User: The target is a DUF488 domain-containing protein from Hyphomicrobiales.

Target sequence: MAKRESSMYTLNTIGYEGTDIDTFVASLKSAGVSAIADVRAVAISRKPGFSKTRLRDRLENEGIKYLHFIDLGDPKPGRQAAREGRFAAFRAIYNEHLSTDAATNALDELQQFAHNNDVCLLCFERDPENCHRSIVADVLQERLDMRVEHLLSGGGVAVDVGIRDERSGSNPCQSSPSA

Starting binder sequence: MRRLTEAEFTEVVSLFIEHALAARVGGSDEEILRAFRRIVRRERRRLRREGIGLRSNRAMVARHLEIREAVDRN

A model of the two together, with the target as the first chain:
Amino acid sequence: MAKRESSMYTLNTIGYEGTDIDTFVASLKSAGVSAIADVRAVAISRKPGFSKTRLRDRLENEGIKYLHFIDLGDPKPGRQAAREGRFAAFRAIYNEHLSTDAATNALDELQQFAHNNDVCLLCFERDPENCHRSIVADVLQERLDMRVEHLLSGGGVAVDVGIRDERSGSNPCQSSPSA
Amino acid sequence: MRRLTEAEFTEVVSLFIEHALAARVGGSDEEILRAFRRIVRRERRRLRREGIGLRSNRAMVARHLEIREAVDRN
């Protein structure tokens, strides 16, 4: 059985900080993502649409598969280190977590998921350098010889929303993103 | 009566938090916890009829608060 020799497969990653669900889904579709691998330790958000059940339902309605890899989540000490700007400590903590049986099994499962789908890794942070998803992406890139693309779901909706119809004098709605 | 594993317990509490957040959009922590307790009471009765035992109210609330600490820091 011939192995594919091209590293034309792309592993995407995305964070939902600073965006909304409609912009987020549009970014996924534009990038050709067919599946989300949610790598949050806590898949709950005050931001509408981003808690696990709501997100899965929305993505599946758009034809995008969803799986939650809770054992690839950043453990509490790692999340705390990253919030405090201690990124070397964060990376050391997360790499130690990846050596556990639970995380090893989850990485094997994620590898199979990424082999069969156009996967995008999901966590909160906009900047992949501040998030464990970049470490997971590096592992998969090495294992599967994939190209990694860090998508930005940036506030394009806020820029675009008021432009389409200049004839209508409607007041903008307030929104408060949270996570 | 079947009892939940640790993984199932976390998932059930997380699901109830999702519903409590949806029921009290923009709600205070106290309002969300009250909604969570109401969901626990309703679902305990329903799941008992299906042969599934939730943990004590105290354990359910303690796990809620632990999970919410992570949510509030994101």
């Amino acid at each position: 059985m011939a192995k594919r020799e091209s590293s034309m497969y792309t592993l995407n990653t995305i964070g939902y900080e600073g965006t909304d669900i409609d912009t987020f889904v549009a970014s996924l579709k534009s990038a050709g993502v067919s599946a989300i691998a949610d790598v949050r330790a806590v898949a709950i958000s005050r931001k509408p649409g981003f808690s696990k059940t709501r997100l899965r339902d929305r993505l599946e309605n758009e034809g995008i598969k969803y799986l939650h890899f809770i054992d690839l989540g950043d453990p509490k000490p790692g999340r705390q280190a990253a919030r405090e700007g201690r990124f070397a400590a964060f990376r050391a903590i997360y790499n130690e977590h990846l050596s556990t049986d639970a995380a090893t099994n989850a990485l094997d499962e994620l590898q199979q998921f990424a082999h069969n789908n156009d996967v995008c890794l999901l966590c909160f942070e906009r900047d992949p350098e501040n998030c464990h998803r970049s470490i997971v992406a590096d592992v998969l890139q090495e294992r599967l010889d994939m190209r990694v693309e860090h998508l930005l779901s940036g506030g394009g909706v806020a820029v675009d929303v008021g432009i389409r119809d200049e004839r209508s004098g409607s007041n903008p709605c307030q929104s408060s993103p949270s996570a | 009566m079947r009892r939940l594993t640790e993984a199932e317990f976390t998932e059930v509490v997380s699901l109830f938090i999702e519903h409590a957040l949806a029921a009290r959009v923009g709600g205070s922590d106290e309002e969300i916890l009250r909604a969570f307790r109401r969901i626990v009471r309703r679902e305990r009765r329903r799941l008992r009829r299906e042969g599934i035992g939730l943990r004590s109210n105290r354990a359910m609330v303690a796990r809620h608060l632990e999970i919410r600490e992570a949510v509030d820091r994101n």

Reply: All the structures and binding effects discussed here are inferred by computation, and none is measured.

User: Predict the consequence of S14N+E18Y+V71A for target engagement.

Reply: Probably weaker engagement than the starting design, which remains the reference. There, binder S14 in helix 1 and V71 in the tail loop both rest against target I44. Binder E18, also in helix 1, lies against target S51 and T53 and hydrogen-bonds to T53, including its backbone. The mutant cannot be placed reliably. Losing the carboxylate and shrinking the valine could both hurt, but their effects cannot be separated.

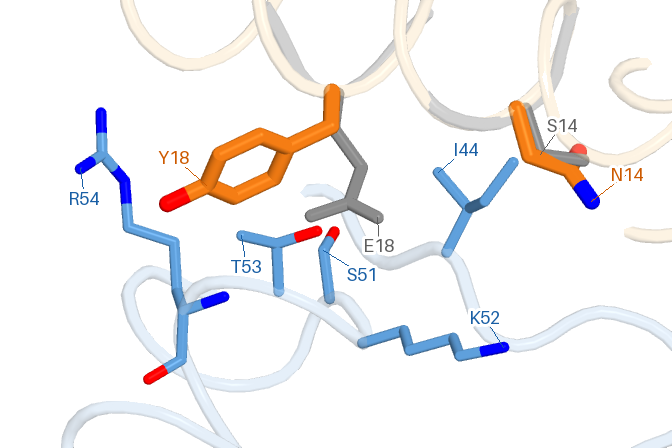
E18Y and S14N overlaid on the reference pose near target I44, S51 and T53, with old side chains gray, new ones orange and target residues blue. Only one of the repeated predictions is pictured each time, with dashes for its possible hydrogen bonds; the discussion ignores those that don't recur across predictions.

User: True or false: the I17T+L21F mutant binds less tightly than the reference.

Reply: True, it is predicted to bind less tightly. In helix 1, binder I17 sits against target I44, while L21 only grazes I44, S45 and R46. The mutant has no dependable pose. Threonine may weaken the hydrophobic contact, or phenylalanine may crowd that stretch of the target.

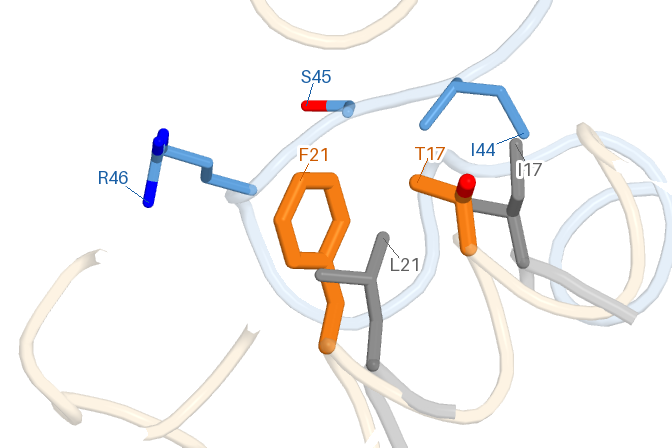
L21F and I17T beside target I44, S45 and R46.

User: Is V25P expected to be affinity-enhancing or affinity-reducing?

Reply: Expected to be reducing. Binder V25, in the loop after helix 1, has no lasting contact with the target, so lost contacts do not explain the mutant's uncertain placement. Proline restricts the backbone and might distort this loop, where binder G27 makes a backbone hydrogen bond to target R46.

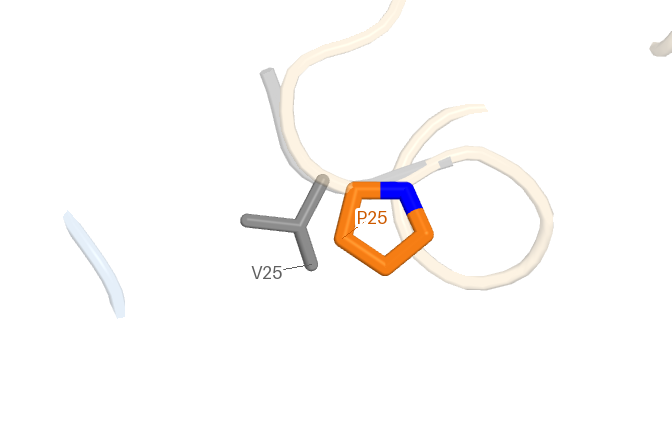
V25P, with no target residue close enough to be drawn.

User: Is the S14Y+E69R+R73E mutant a gain or a loss for binding, in your view?

Reply: Seemingly neither; the prediction is a wash, and the reference stays. Binder Y14 reaches target V42 as well as I44. In the tail, binder R73 lies against the like-charged target R83, whereas E73 contacts S45 and F124 and hydrogen-bonds to S45 and the R46 backbone. The pose shifts, and the backbone of binder A70 gains a hydrogen bond to target R79. However, E69R in helix 3 gives up a salt bridge to target K76, and binder D72 loses its bridge to R46. The gains and losses appear to cancel.

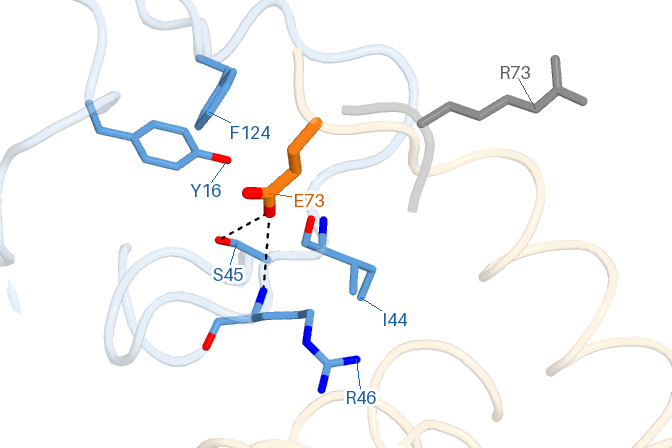
R73E near target S45, R46 and F124, with the old binder laid onto the new pose.

User: How would you describe the impact of E18F on binding?

Reply: Negative, most likely, and no convincing complex is predicted. This substitution tests binder position 18 alone. Glutamate can accept hydrogen bonds from target T53 and its backbone, while a phenyl ring offers no comparable acceptor and adds bulk. That suggests this site needs polar pairing.

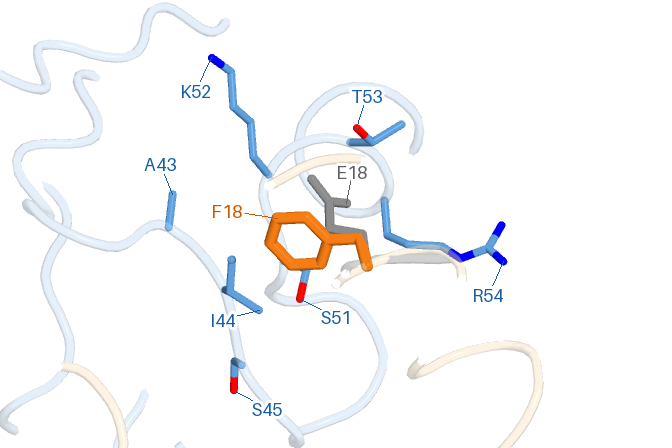
E18F overlaid on the reference pose near target S51, K52, T53 and R54.

User: Predict the consequence of D29T+E69L for target engagement.

Reply: Probably weaker engagement. Binder D29 in helix 2 forms a salt bridge with target R46, and binder E69 forms one with K76. Neither neutral replacement can do that, and the mutant's pose is uncertain. The lost charge pairing is a plausible cause, though the share of each substitution is unknown.

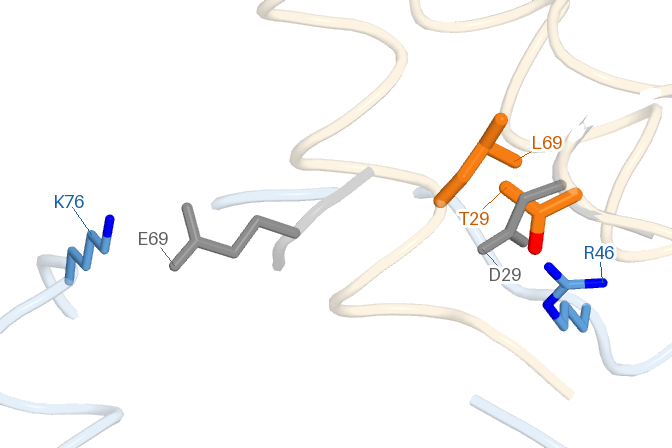
D29T and E69L overlaid on the reference pose beside target R46 and K76.

User: True or false: the I67P+R73Q mutant binds less tightly than the reference.

Reply: True, according to the prediction. Binder I67 in helix 3 only brushes target V42 and I44, and R73 lies against target R83. Glutamine removes that like-charge pairing, yet the mutant finds no credible placement. I suspect the proline, which lacks the backbone NH a helix needs, but it is not tested alone.

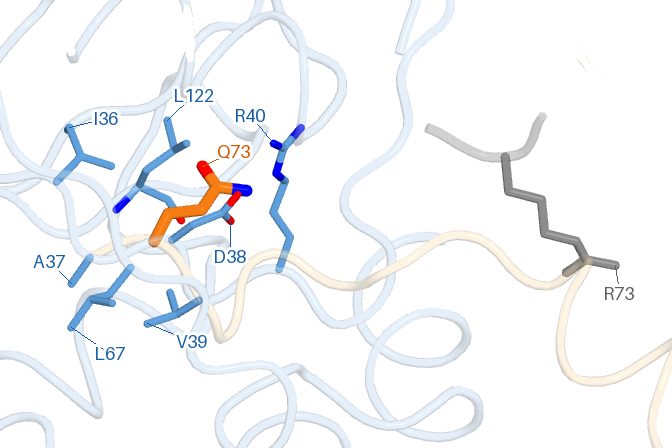
R73Q overlaid on the reference pose, with target residues including D38, V39 and R40.

User: Is S14W expected to be affinity-enhancing or affinity-reducing?

Reply: Expected to be reducing. The small binder S14 fits against target I44, and with tryptophan the complex is no longer modelled reliably. The double ring may be too large here. Size is no simple rule, though, since tyrosine is accommodated alongside two other substitutions and a shifted pose.

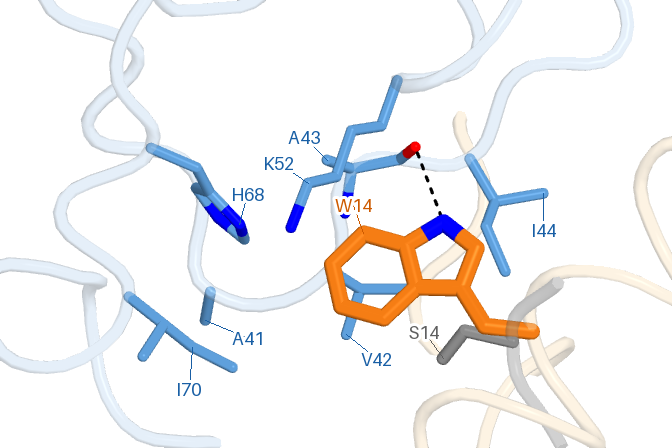
S14W near target V42, A43, I44 and K52.

User: Would you call E18Y+A70L+N74Y a gain or a loss for binding?

Reply: Seemingly a loss, with no trustworthy pose predicted. In the reference, binder A70 in helix 3 touches target V42, and the terminal N74 meets target A179 through a backbone-to-backbone hydrogen bond. Both become bulkier, while E18 loses the carboxylate facing target T53. Given the E18F result, that last change might suffice.

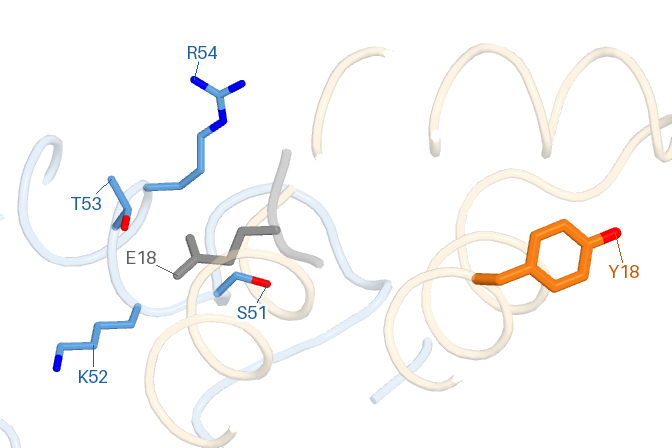
E18Y overlaid on the reference pose near target S51, T53 and R54.

User: How would you describe the impact of E18H+R68E+V71F on binding?

Reply: Negative, most likely. Binder R68 in helix 3 sits close to target R46, so an acid there looks electrostatically attractive. But histidine is a poor mimic of E18 at target T53, and phenylalanine may crowd the contact between binder V71 and target I44. The predicted placement is unreliable, and any benefit from R68E is hidden.

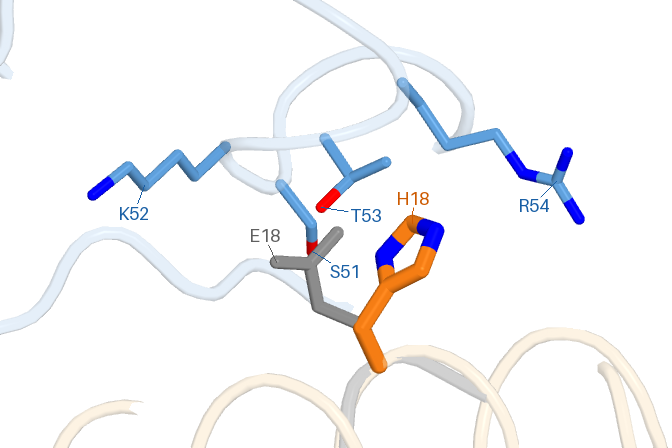
E18H overlaid on the reference pose near target S51, T53 and R54.

User: Predict the consequence of H19D for target engagement.

Reply: Probably stronger engagement. Binder H19 in helix 1 makes no persistent target contact, whereas D19 forms a salt bridge with target R54. The gain plausibly comes from giving that arginine an acidic partner while leaving the neighboring binder E18 intact. This mutant becomes the reference.

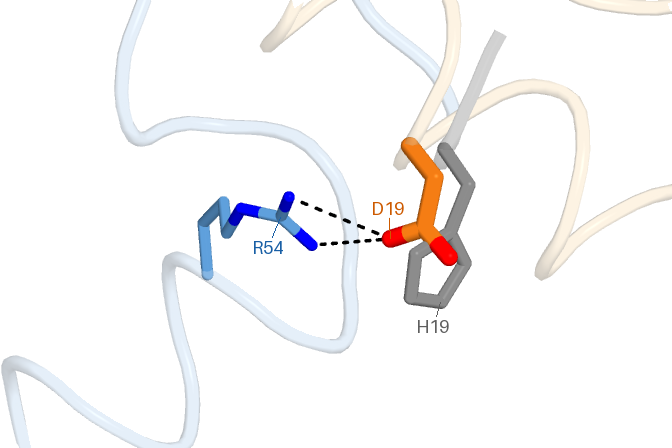
H19D beside target R54.

User: True or false: the I17L+E18S+G27W mutant binds less tightly than the new reference.

Reply: True, it is predicted to bind far less tightly, with no well-defined pose. In this reference, binder E18 hydrogen-bonds to the backbones of both target T53 and R54, which serine is probably too short to reach. Leucine reshapes the contact with target I44, and tryptophan may strain the loop where binder G27 bonds to target R46. Any of these could contribute.

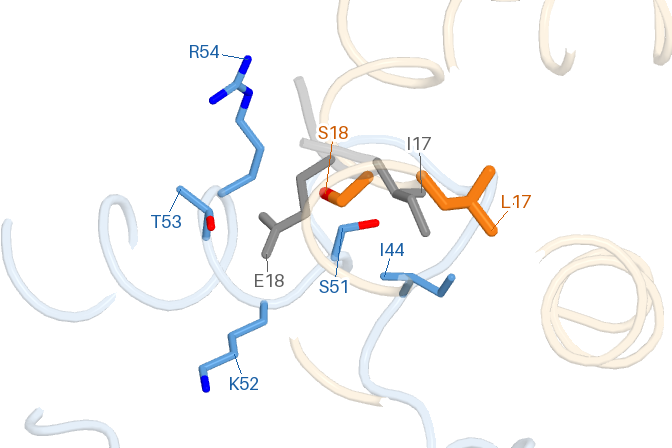
E18S and I17L near target I44, T53 and R54.

User: Is I17A+E18Q expected to be affinity-enhancing or affinity-reducing?

Reply: Expected to be strongly reducing. Alanine removes most of the side chain that binder I17 lays against target I44. Glutamine keeps the length of E18 but loses its charge and one acceptor oxygen for the T53 and R54 backbones. The mutant cannot be positioned with confidence, although the pairing leaves open whether glutamine alone is tolerated.

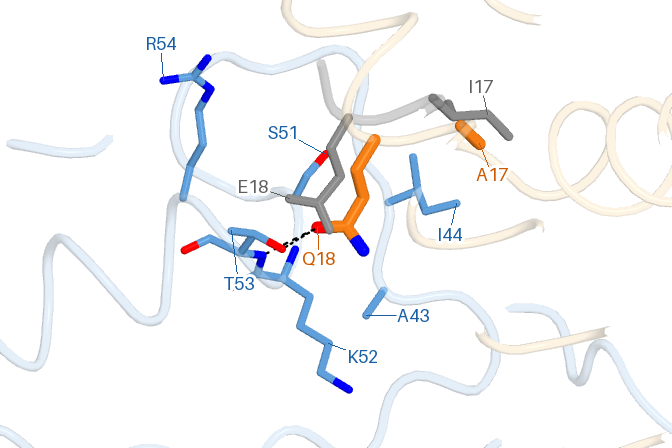
E18Q and I17A near target I44, S51, T53 and R54.

User: In your view, is E18L+D29Y+R68Q a gain or a loss for binding?

Reply: Seemingly a large loss, with the predicted arrangement in doubt. Glutamine removes the positive charge of binder R68 near target R46. However, leucine cannot reproduce the hydrogen bonds of E18, and tyrosine cannot replace the salt bridge from D29 to R46. Losing both acids likely outweighs any relief.

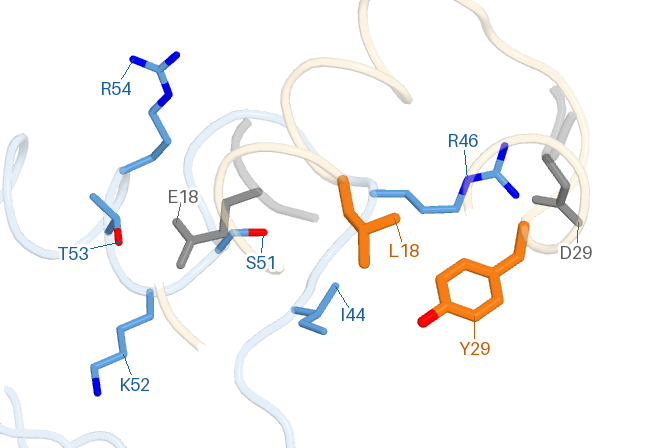
E18L and D29Y near target R46, T53 and R54.

User: How would you describe the impact of E50A+R73N on binding?

Reply: Positive, most likely, and this mutant becomes the reference, retaining H19D. Binder position 50 in helix 2 has no sustained target contact before or after. R73 has none in the preceding reference either, but N73 settles against target R83, and binder V71 gains contact with target S45. A neutral amide may approach an arginine more easily than another arginine can, though an indirect effect of E50A remains possible.

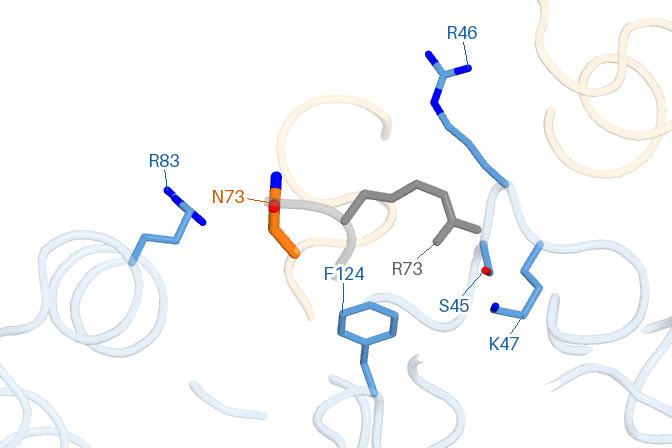
R73N near target S45, R46, R83 and F124.

User: Predict the consequence of L15H+G27Q+D72Y for target engagement.

Reply: Probably much weaker engagement. Binder L15 in helix 1 only skims target T53, but the backbone of G27 bonds to target R46. In the tail, binder D72 now nestles against target S45, hydrogen-bonding to it and to the R46 backbone. The mutant has no reliable pose. Tyrosine may disrupt that compact polar fit, and glutamine may restrict the glycine loop.

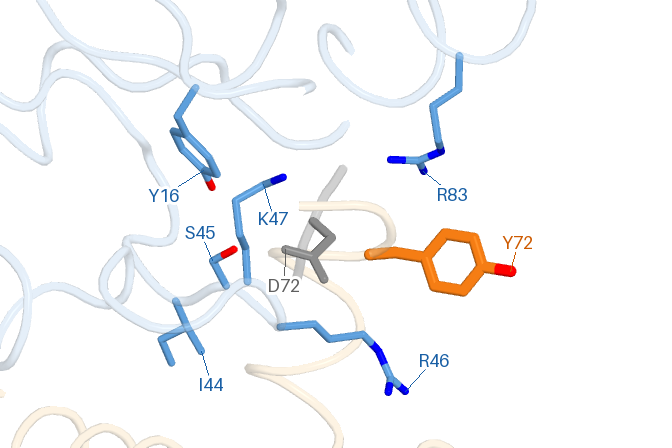
D72Y overlaid on the reference pose near target Y16, S45 and R46.

User: True or false: the A59E+R68M+A70G mutant binds less tightly than the reference.

Reply: False; it is predicted to bind far more tightly and becomes the reference. All three substitutions lie in helix 3. Binder position 59 has no stable target contact as either residue. M68 lightly touches target R46 without the like charge of R68, and G70 just grazes target V42 and R79, where A70 sits against V42.

Relief of repulsion is a reasonable inference. The earlier mutants containing R68E or R68Q also replace E18, which could mask such a benefit. Glycine may also let the tail settle differently, but no substitution is isolated, and these light contacts do not fully explain so large a gain.

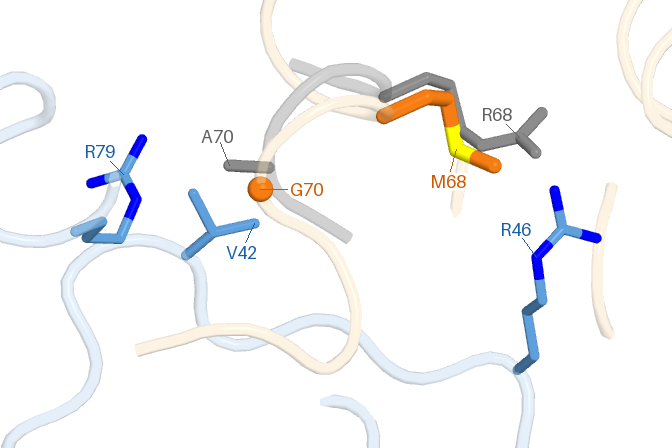
A70G and R68M near target V42, R46 and R79.

User: Which design is best overall?

Reply: This last mutant, which carries H19D+E50A+A59E+R68M+A70G+R73N. Its predicted binding is far better than that of the starting design, and its interface is modelled with confidence.

Final binder sequence: MRRLTEAEFTEVVSLFIEDALAARVGGSDEEILRAFRRIVRRERRRLRRAGIGLRSNREMVARHLEIMEGVDNN

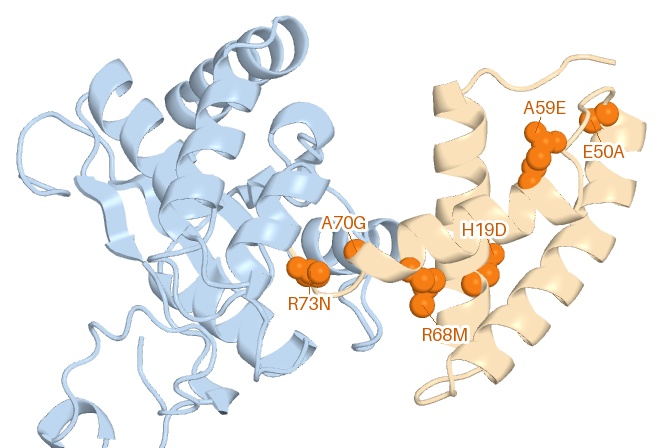
The whole final complex, with the target pale blue, the binder pale orange and side chains that differ from the start as orange spheres.

User: What does this target want from a binder?

Reply: The predictions favor acids facing its arginines, around a small hydrophobic contact. In the final model, binder E18 hydrogen-bonds to target T53 and joins D19 in forming salt bridges with R54. Binder D29 pairs with target R46, and E69 now pairs with R79 and R83. Aliphatic side chains supply the packing, with binder I17 and V71 on target I44 and L21 on R46. The backbone of binder G27 also bonds to R46.

The tail is best served by small polar residues. Binder D72 hydrogen-bonds to target Y16, S45 and the R46 backbone and lies against F124, while N73 bonds to R83 and N74 touches E125.

The predictions argue against replacing binder E18, since every mutant that does so fares worse, although only E18F tests it alone. They also disfavor tryptophan at 14 and proline at 25. With less certainty, because the substitutions come in groups, they favor keeping I17, G27, D29 and D72, avoiding proline in helix 3, and choosing neutral residues over arginine at 68 and 73.